Designing a minibinder against a DUF4279 protein

The target is a DUF4279 domain-containing protein from Planococcaceae. Its site offers a strand edge for backbone pairing, with a hydrophobic patch on one side and tyrosines and charged residues on the other.

Target sequence: MEDYCSETRAYFTLFGEDFPVEEFTREIGIIPTEAYRKGEECIRGKTKHIRFETAWEYGLDYKMTNHPEEQIHTIINTLYNSIEIIKKYKDNYNLKCKLVTVICFNRQQTRELVMNNKVIEFANQVNGEFEFDIYNDND

Starting binder, 78 residues: RDRRDRRRRRRLMPRGDLPPESPRPLTAAEQAMYEVIARLARVLLARGFKVTANLFYPDGTFVDYVKRPREELAREAQ

Backbone model:
């Protein structure tokens, strides 16, 4: 029986000081997995926090996998035809964007991560950044 | 079990600078995962992308940075 080495979540985030997130949602035609405005309250654990920036995020929830990069590939397939809309809002509102991969690994490891050409082309076109957040899920 | 606290990391701190390196050495498993990420990051940096990599302890507390492509890029520029 194979044990998978990681539980992986991934998302695209478009973020900055402020922009009309509801208008962006209507124009892009994709329901975000999370969106919020700078200054909104949120709760983490039992503590209230204030969002320090505005963001629109689209992603996939945690999946047990030995191929964490597939989460990003799937997200890019969904967003690929929306590059011009993303670029327009980035320019109009001085935003940034990132492709984020969150990996919660245990004793086994992923042998290699590879981003396919479509991801590279998307990131190049939108001037996107990459982030990898790694959690050791072992005791 | 800290899955609910880690399940969706909310961006509650400014993007950018993160805390200093953790006081403990990486475990063998952490080092191996870091090396996988570092190989991909080197490719992405060579293509001109900005890349950030962060390592967190099992309880979800951030206690270590993976010494990152930004520092590697700065060394290569020297």
């Amino acid at each position: 029986m194979e044990d998978y080495c990681s539980e992986t979540r991934a998302y695209f985030t478009l973020f900055g000081e402020d922009f009309p997130v509801e208008e962006f949602t209507r124009e892009i035609g994709i329901i975000p997995t999370e969106a919020y405005r700078k200054g909104e309250e949120c709760i983490r654990g039992k503590t209230k926090h204030i969002r320090f920036e505005t963001a629109w995020e689209y992603g996939l929830d945690y999946k047990m996998t030995n191929h964490p990069e597939e989460q990003i590939h799937t997200i890019i397939n969904t967003l690929y035809n929306s590059i011009e809309i993303i670029k327009k809002y980035k320019d109009n509102y001085n935003l940034k964007c990132k492709l984020v991969t969150v990996i919660c690994f245990n004793r086994q490891q992923t042998r290699e991560l590879v981003m396919n050409n479509k991801v590279i082309e998307f990131a190049n076109q939108v001037n996107g950044e990459f982030e990898f957040d790694i959690y050791n899920d072992n005791d | 079990r800290d899955r609910r606290d880690r399940r969706r990391r909310r961006r509650l701190m400014p993007r950018g600078d993160l805390p200093p390196e953790s006081p403990r050495p990486l475990t063998a498993a952490e080092q191996a995962m870091y090396e996988v990420i570092a190989r991909l990051a080197r490719v992405l940096l060579a293509r001109g992308f900005k890349v950030t990599a962060n390592l967190f302890y099992p309880d979800g507390t951030f206690v270590d940075y993976v010494k990152r492509p930004r520092e590697e890029l700065a060394r290569e520029a020297q």

Nothing here is measured in a laboratory: every structure and outcome is a computed prediction. The binder's strand pairs with target F130, F132, I134 and N136. Its second helix covers the hydrophobic patch, while its arginine-rich first helix faces the charged surface. Each trial alters the best design so far, called the reference. Substitutions always belong to the binder, and their partners are marked as target residues.

Problem 1. In the first helix, R8 pairs with target E34 but lies against positively charged target R9. Loop residue R15 has no steady partner, and second-helix L44 touches target F130 and F132. What do R8N, R15Y and L44V do?

Solution. The variant scores far below the reference and cannot be placed reliably. Valine may be too short for the aromatic patch, but no contacts are available to test this.

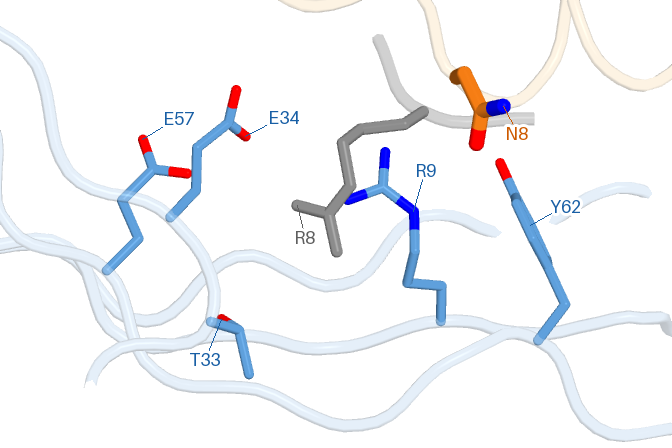
R8N near target R9 and E34, with the old side chain gray, the new one orange and target residues blue. Throughout, dashed lines are the polar contacts of just the one model drawn; the text counts only contacts that most of the models share.

Problem 2. Second-helix I37 rests on target F132 and I134. What happens when I37R accompanies R8W, beside target R9 and E34?

Solution. The design ranks far lower, with no dependable binding arrangement. Burying a charge among hydrophobic side chains is a likely cause, though the tryptophan may contribute.

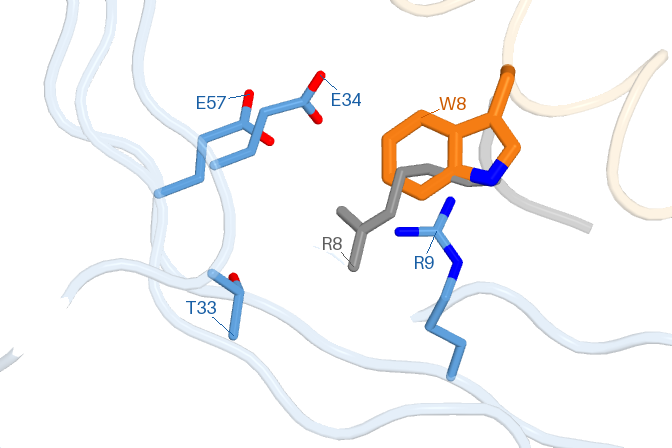
R8W, overlaid on the reference pose, near target R9 and E34.

Problem 3. On the strand, V51 touches target F130 and F132, and L55 touches target I134. How do V51K and L55F fare?

Solution. They score far below the reference. F55 still meets target I134, but K51 loses target F132, suggesting that lysine suits this aromatic surface poorly.

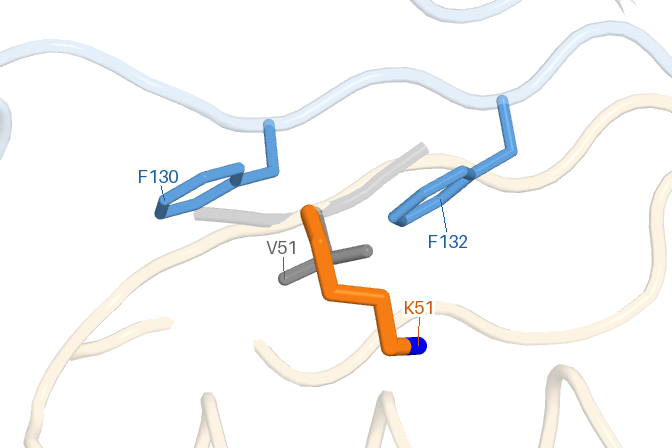
V51K beside target F130 and F132.

Problem 4. The binder's first-helix R9 grazes target R9, second-helix A32 has no lasting contact, and loop residue P58 leans on target N136. What follows from R9Y, A32Y and P58N?

Solution. The ranking is about level, so the reference stays. Y32 reaches target Q109, and N58 pairs its backbone with target N136 and touches target D137. These peripheral contacts apparently add little overall.

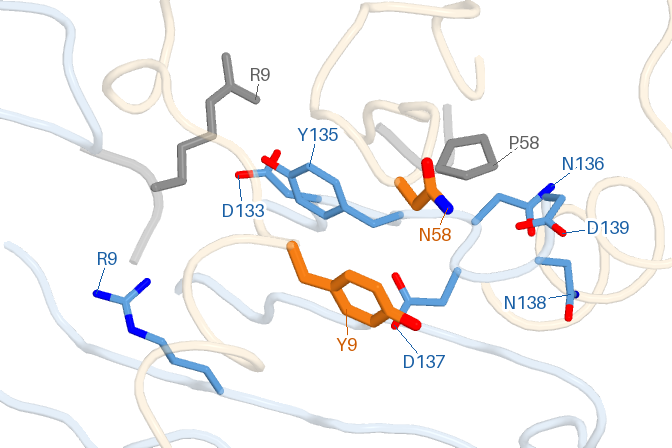
P58N and R9Y with target R9, N136 and D137.

Problem 5. First-helix D2 has no steady partner, R8 adjoins target R9, and strand residue F56 lies on target D133 and Y135. What about D2T, R8E and F56Y?

Solution. This design ranks higher and becomes the reference. E8 forms a salt bridge with target R9, hydrogen-bonds to target Y62 and touches target V102. T2 stays free, and Y56 packs much as before. Turning repulsion into attraction plausibly helps, although no substitution is isolated.

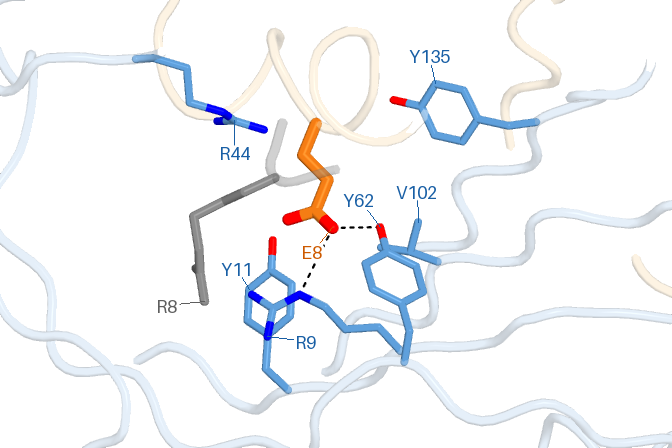
R8E, with the old binder overlaid on the new pose, near target R9, Y62 and V102.

Problem 6. First-helix R3 hydrogen-bonds to the backbone of target D137, while loop residue K50 lies against target E129. Where do R3G and K50E leave the design?

Solution. It scores below the reference. G3 loses its contact, and E50 keeps its backbone pairing but brings a negative charge beside target E129. That repulsion may explain the decline.

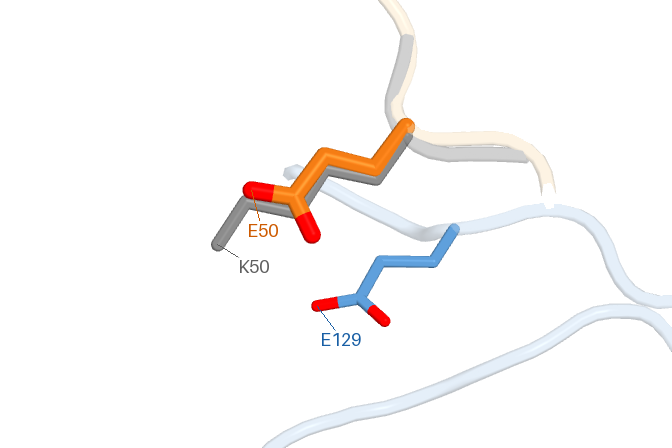
K50E beside target E129.

Problem 7. Along the second helix, A29 brushes target F105, I37 covers target F132 and I134, and L40 meets target L113, M115 and F132. What comes of A29S, I37K and L40R?

Solution. The variant ranks far lower, and its placement is uncertain. As in the trial with I37R, the probable cost is stripping water from charged groups in a hydrophobic patch.

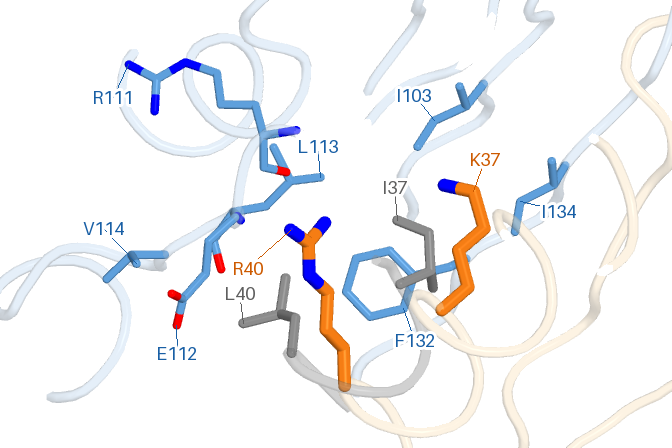
L40R and I37K, overlaid on the reference pose, near target L113, F132 and I134.

Problem 8. Second-helix V36 sits against target T110, R111 and L113, and strand residue A53 against target F132. How do V36Q and A53W compare?

Solution. The pair ranks lower. Q36 trades its packing for a hydrogen bond to the backbone of target R111, W53 stays on target F132, and E8 loses several contacts. Either lost packing or tryptophan's bulk could be responsible.

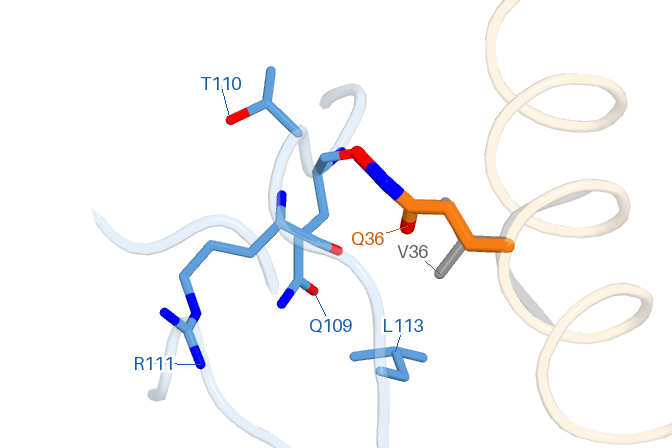
V36Q near target T110, R111 and L113.

Problem 9. E8 pairs with target R9, while L44 and A53 both touch target F132. What do E8L, L44D and A53M bring?

Solution. The result scores far below the reference, without a trustworthy pose. Removing a salt bridge and placing an acid against aromatic rings are both plausible costs.

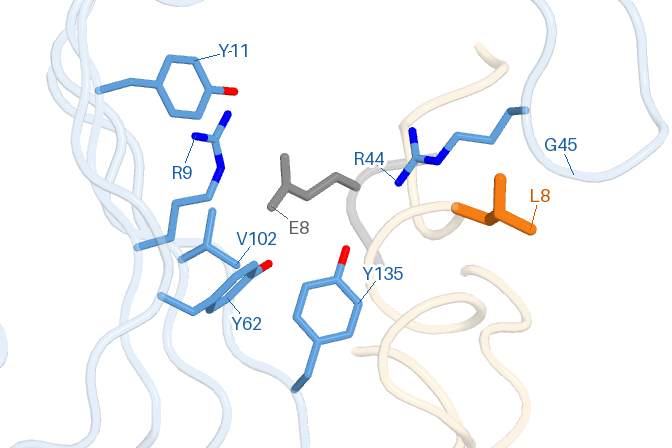
E8L, overlaid on the reference pose, near target R9 and Y62.

Problem 10. In the loops, M13 grazes target F52, and F49 contacts target I120, A123, N124 and F130. L44 also meets target F130. What is the effect of M13Y, L44M and F49P?

Solution. The design ranks lower. Y13 finds target H49, and M44 gains target M115 and I120 while losing target F132. P49 keeps the same neighbors, but probably fills the space less well and restricts the backbone.

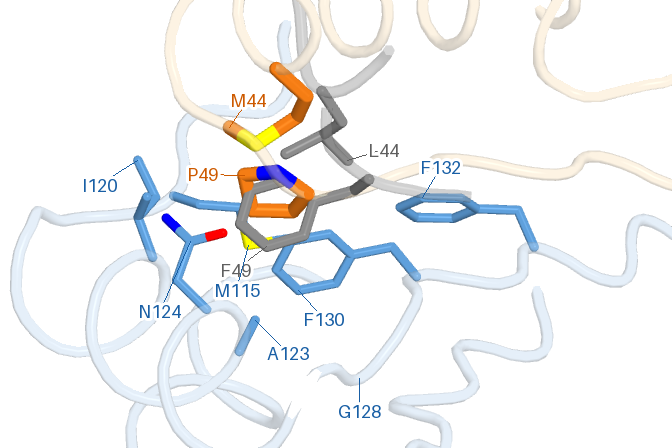
F49P and L44M among target M115, I120, N124 and F130.

Problem 11. First-helix R11 forms salt bridges with target E34 and E57, E8 pairs with target R9, and L44 rests on the aromatic patch. How does the design respond to E8Y, R11N and L44W?

Solution. It scores far below the reference, and no reliable pose emerges. Lost charge pairs, crowding by tryptophan, or both may be at work.

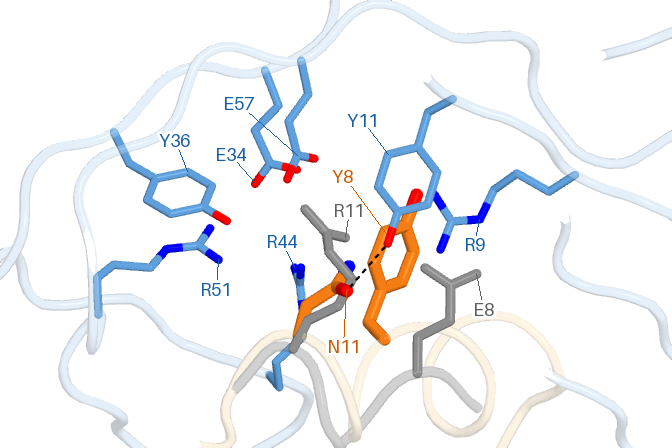
R11N and E8Y near target R9, E34 and E57.

Problem 12. R3 contacts target D137, and V51 now touches only target F132. What do R3K and V51L change?

Solution. The variant scores above the reference and replaces it. K3 preserves the arginine's contacts, while L51 reaches both target F130 and F132, although L44 loses the latter. The larger hydrophobic side chain may fill the patch better, but the two substitutions are not tested separately.

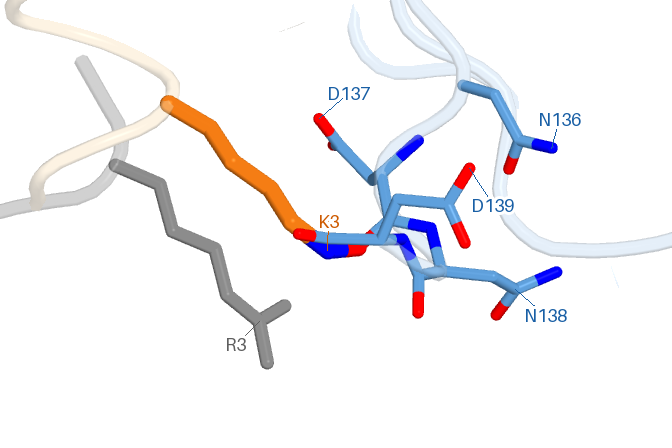
R3K beside target D137.

Problem 13. First-helix R4 forms a salt bridge with target E7, and V36 lies along target T110 through L113. Where do R4H and V36K land?

Solution. They rank far lower. H4 hydrogen-bonds to target E7 in place of the salt bridge, and K36 shifts toward target Q109, leaving target E112 and L113. As with glutamine, a long polar side chain seems ill suited to position 36, though the lost charge pair may also matter.

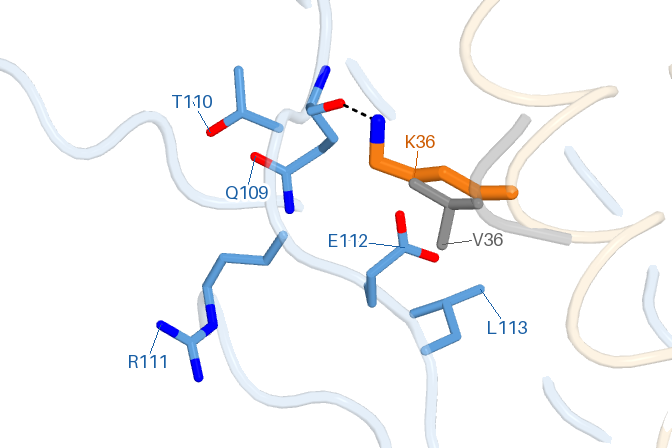
V36K along target Q109 through L113.

Problem 14. K3 contacts target D137, and M13 skims target F52. First-helix R7 pairs with target E7 and D137 and lies on target Y62, C104 and Y135. What results from K3G, R7H and M13Q?

Solution. The design ranks higher, and all three substitutions enter the reference. H7 hydrogen-bonds to target Y11 and Y135, G3 bonds through its backbone to target D137, and Q13 makes only glancing contact. E8 gains a salt bridge with target R44. The first helix may sit better as a whole, with no single substitution demonstrably responsible.

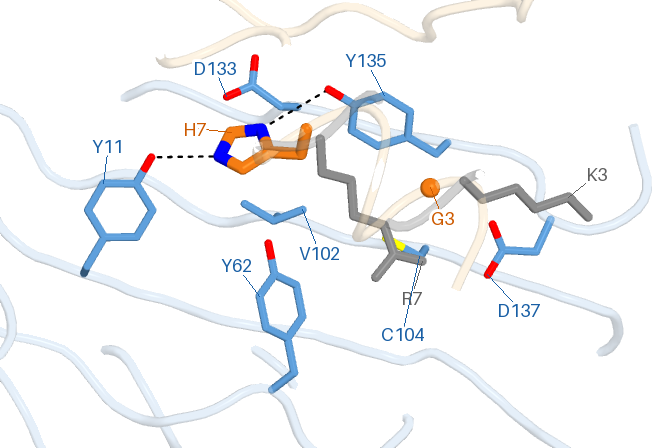
R7H and K3G with target Y11, Y135 and D137.

Problem 15. H7 bonds to target Y11 and Y135, A29 brushes target F105, and loop residue Y65 rests on target I134. What happens with H7A, A29I and Y65V?

Solution. The variant scores about even with the reference, which is kept. A7 loses both hydrogen bonds and V65 nearly leaves target I134, while I29 packs against target F105 and Q108. Gains may offset losses, or the histidine's bonds may matter little.

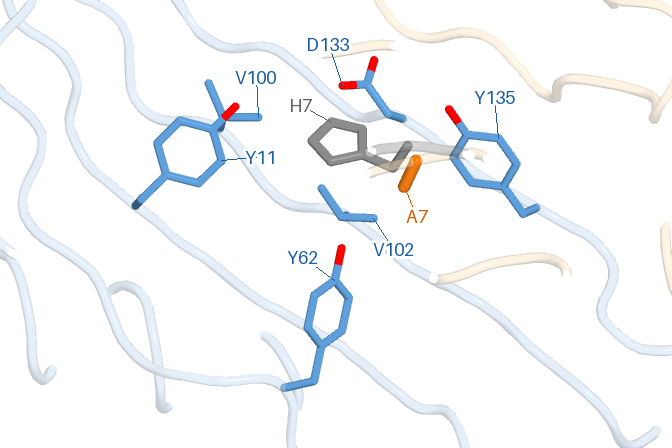
H7A near target Y11, V102 and Y135.

Problem 16. R4 pairs with target E7, I37 touches target F132 and I134, and L55 touches target I134 and Y135. How do R4Y, I37V and L55Y perform?

Solution. They score below the reference. Y4 has no steady partner, Y55 loses target Y135, and V37 keeps its neighbors. Losing the salt bridge at position 4 is one likely cost, shared with the trial containing R4H.

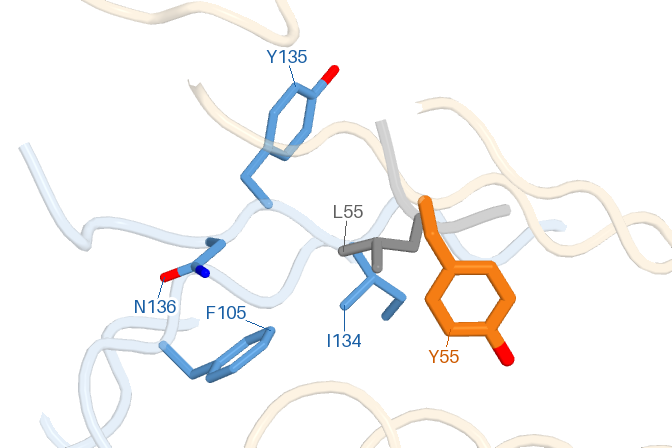
L55Y near target I134 and Y135.

The best design comes from trial 14 and ranks far higher than the start. Relative to the starting binder, it carries D2T, R3G, R7H, R8E, M13Q, V51L and F56Y.

Final sequence: RTGRDRHERRRLQPRGDLPPESPRPLTAAEQAMYEVIARLARVLLARGFKLTANLYYPDGTFVDYVKRPREELAREAQ

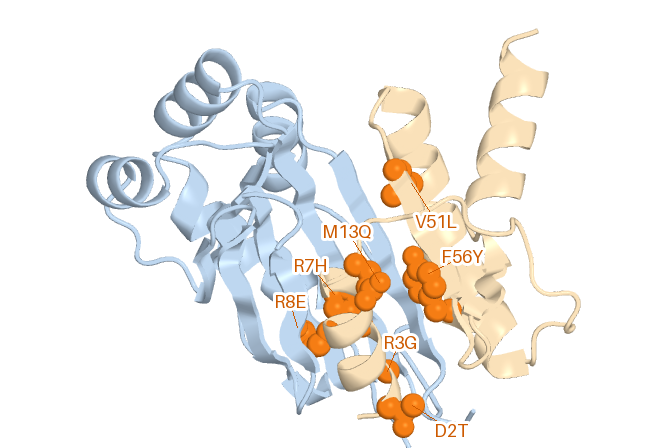
The final complex, with the target pale blue, the binder pale orange and side chains that differ from the start as orange spheres.

The predictions favor a binder whose residues 50 to 56 pair with the target's strand edge, supported by hydrophobic V36, I37, L40, L44, F49 and L51 over the patch around target L113, F130, F132 and I134. On the first helix, they favor complementary charges: R4 for target E7, E8 near target R9 and R44, and R11 for target E34 and E57. Positions 3 and 7 appear more tolerant.

Since every trial combines substitutions, individual preferences remain inferences. For predicted binding, the clearest thing to avoid is charge in the hydrophobic patch. Designs also rank lower when they replace L44, put a long polar side chain at position 36, or set an acid beside target E129.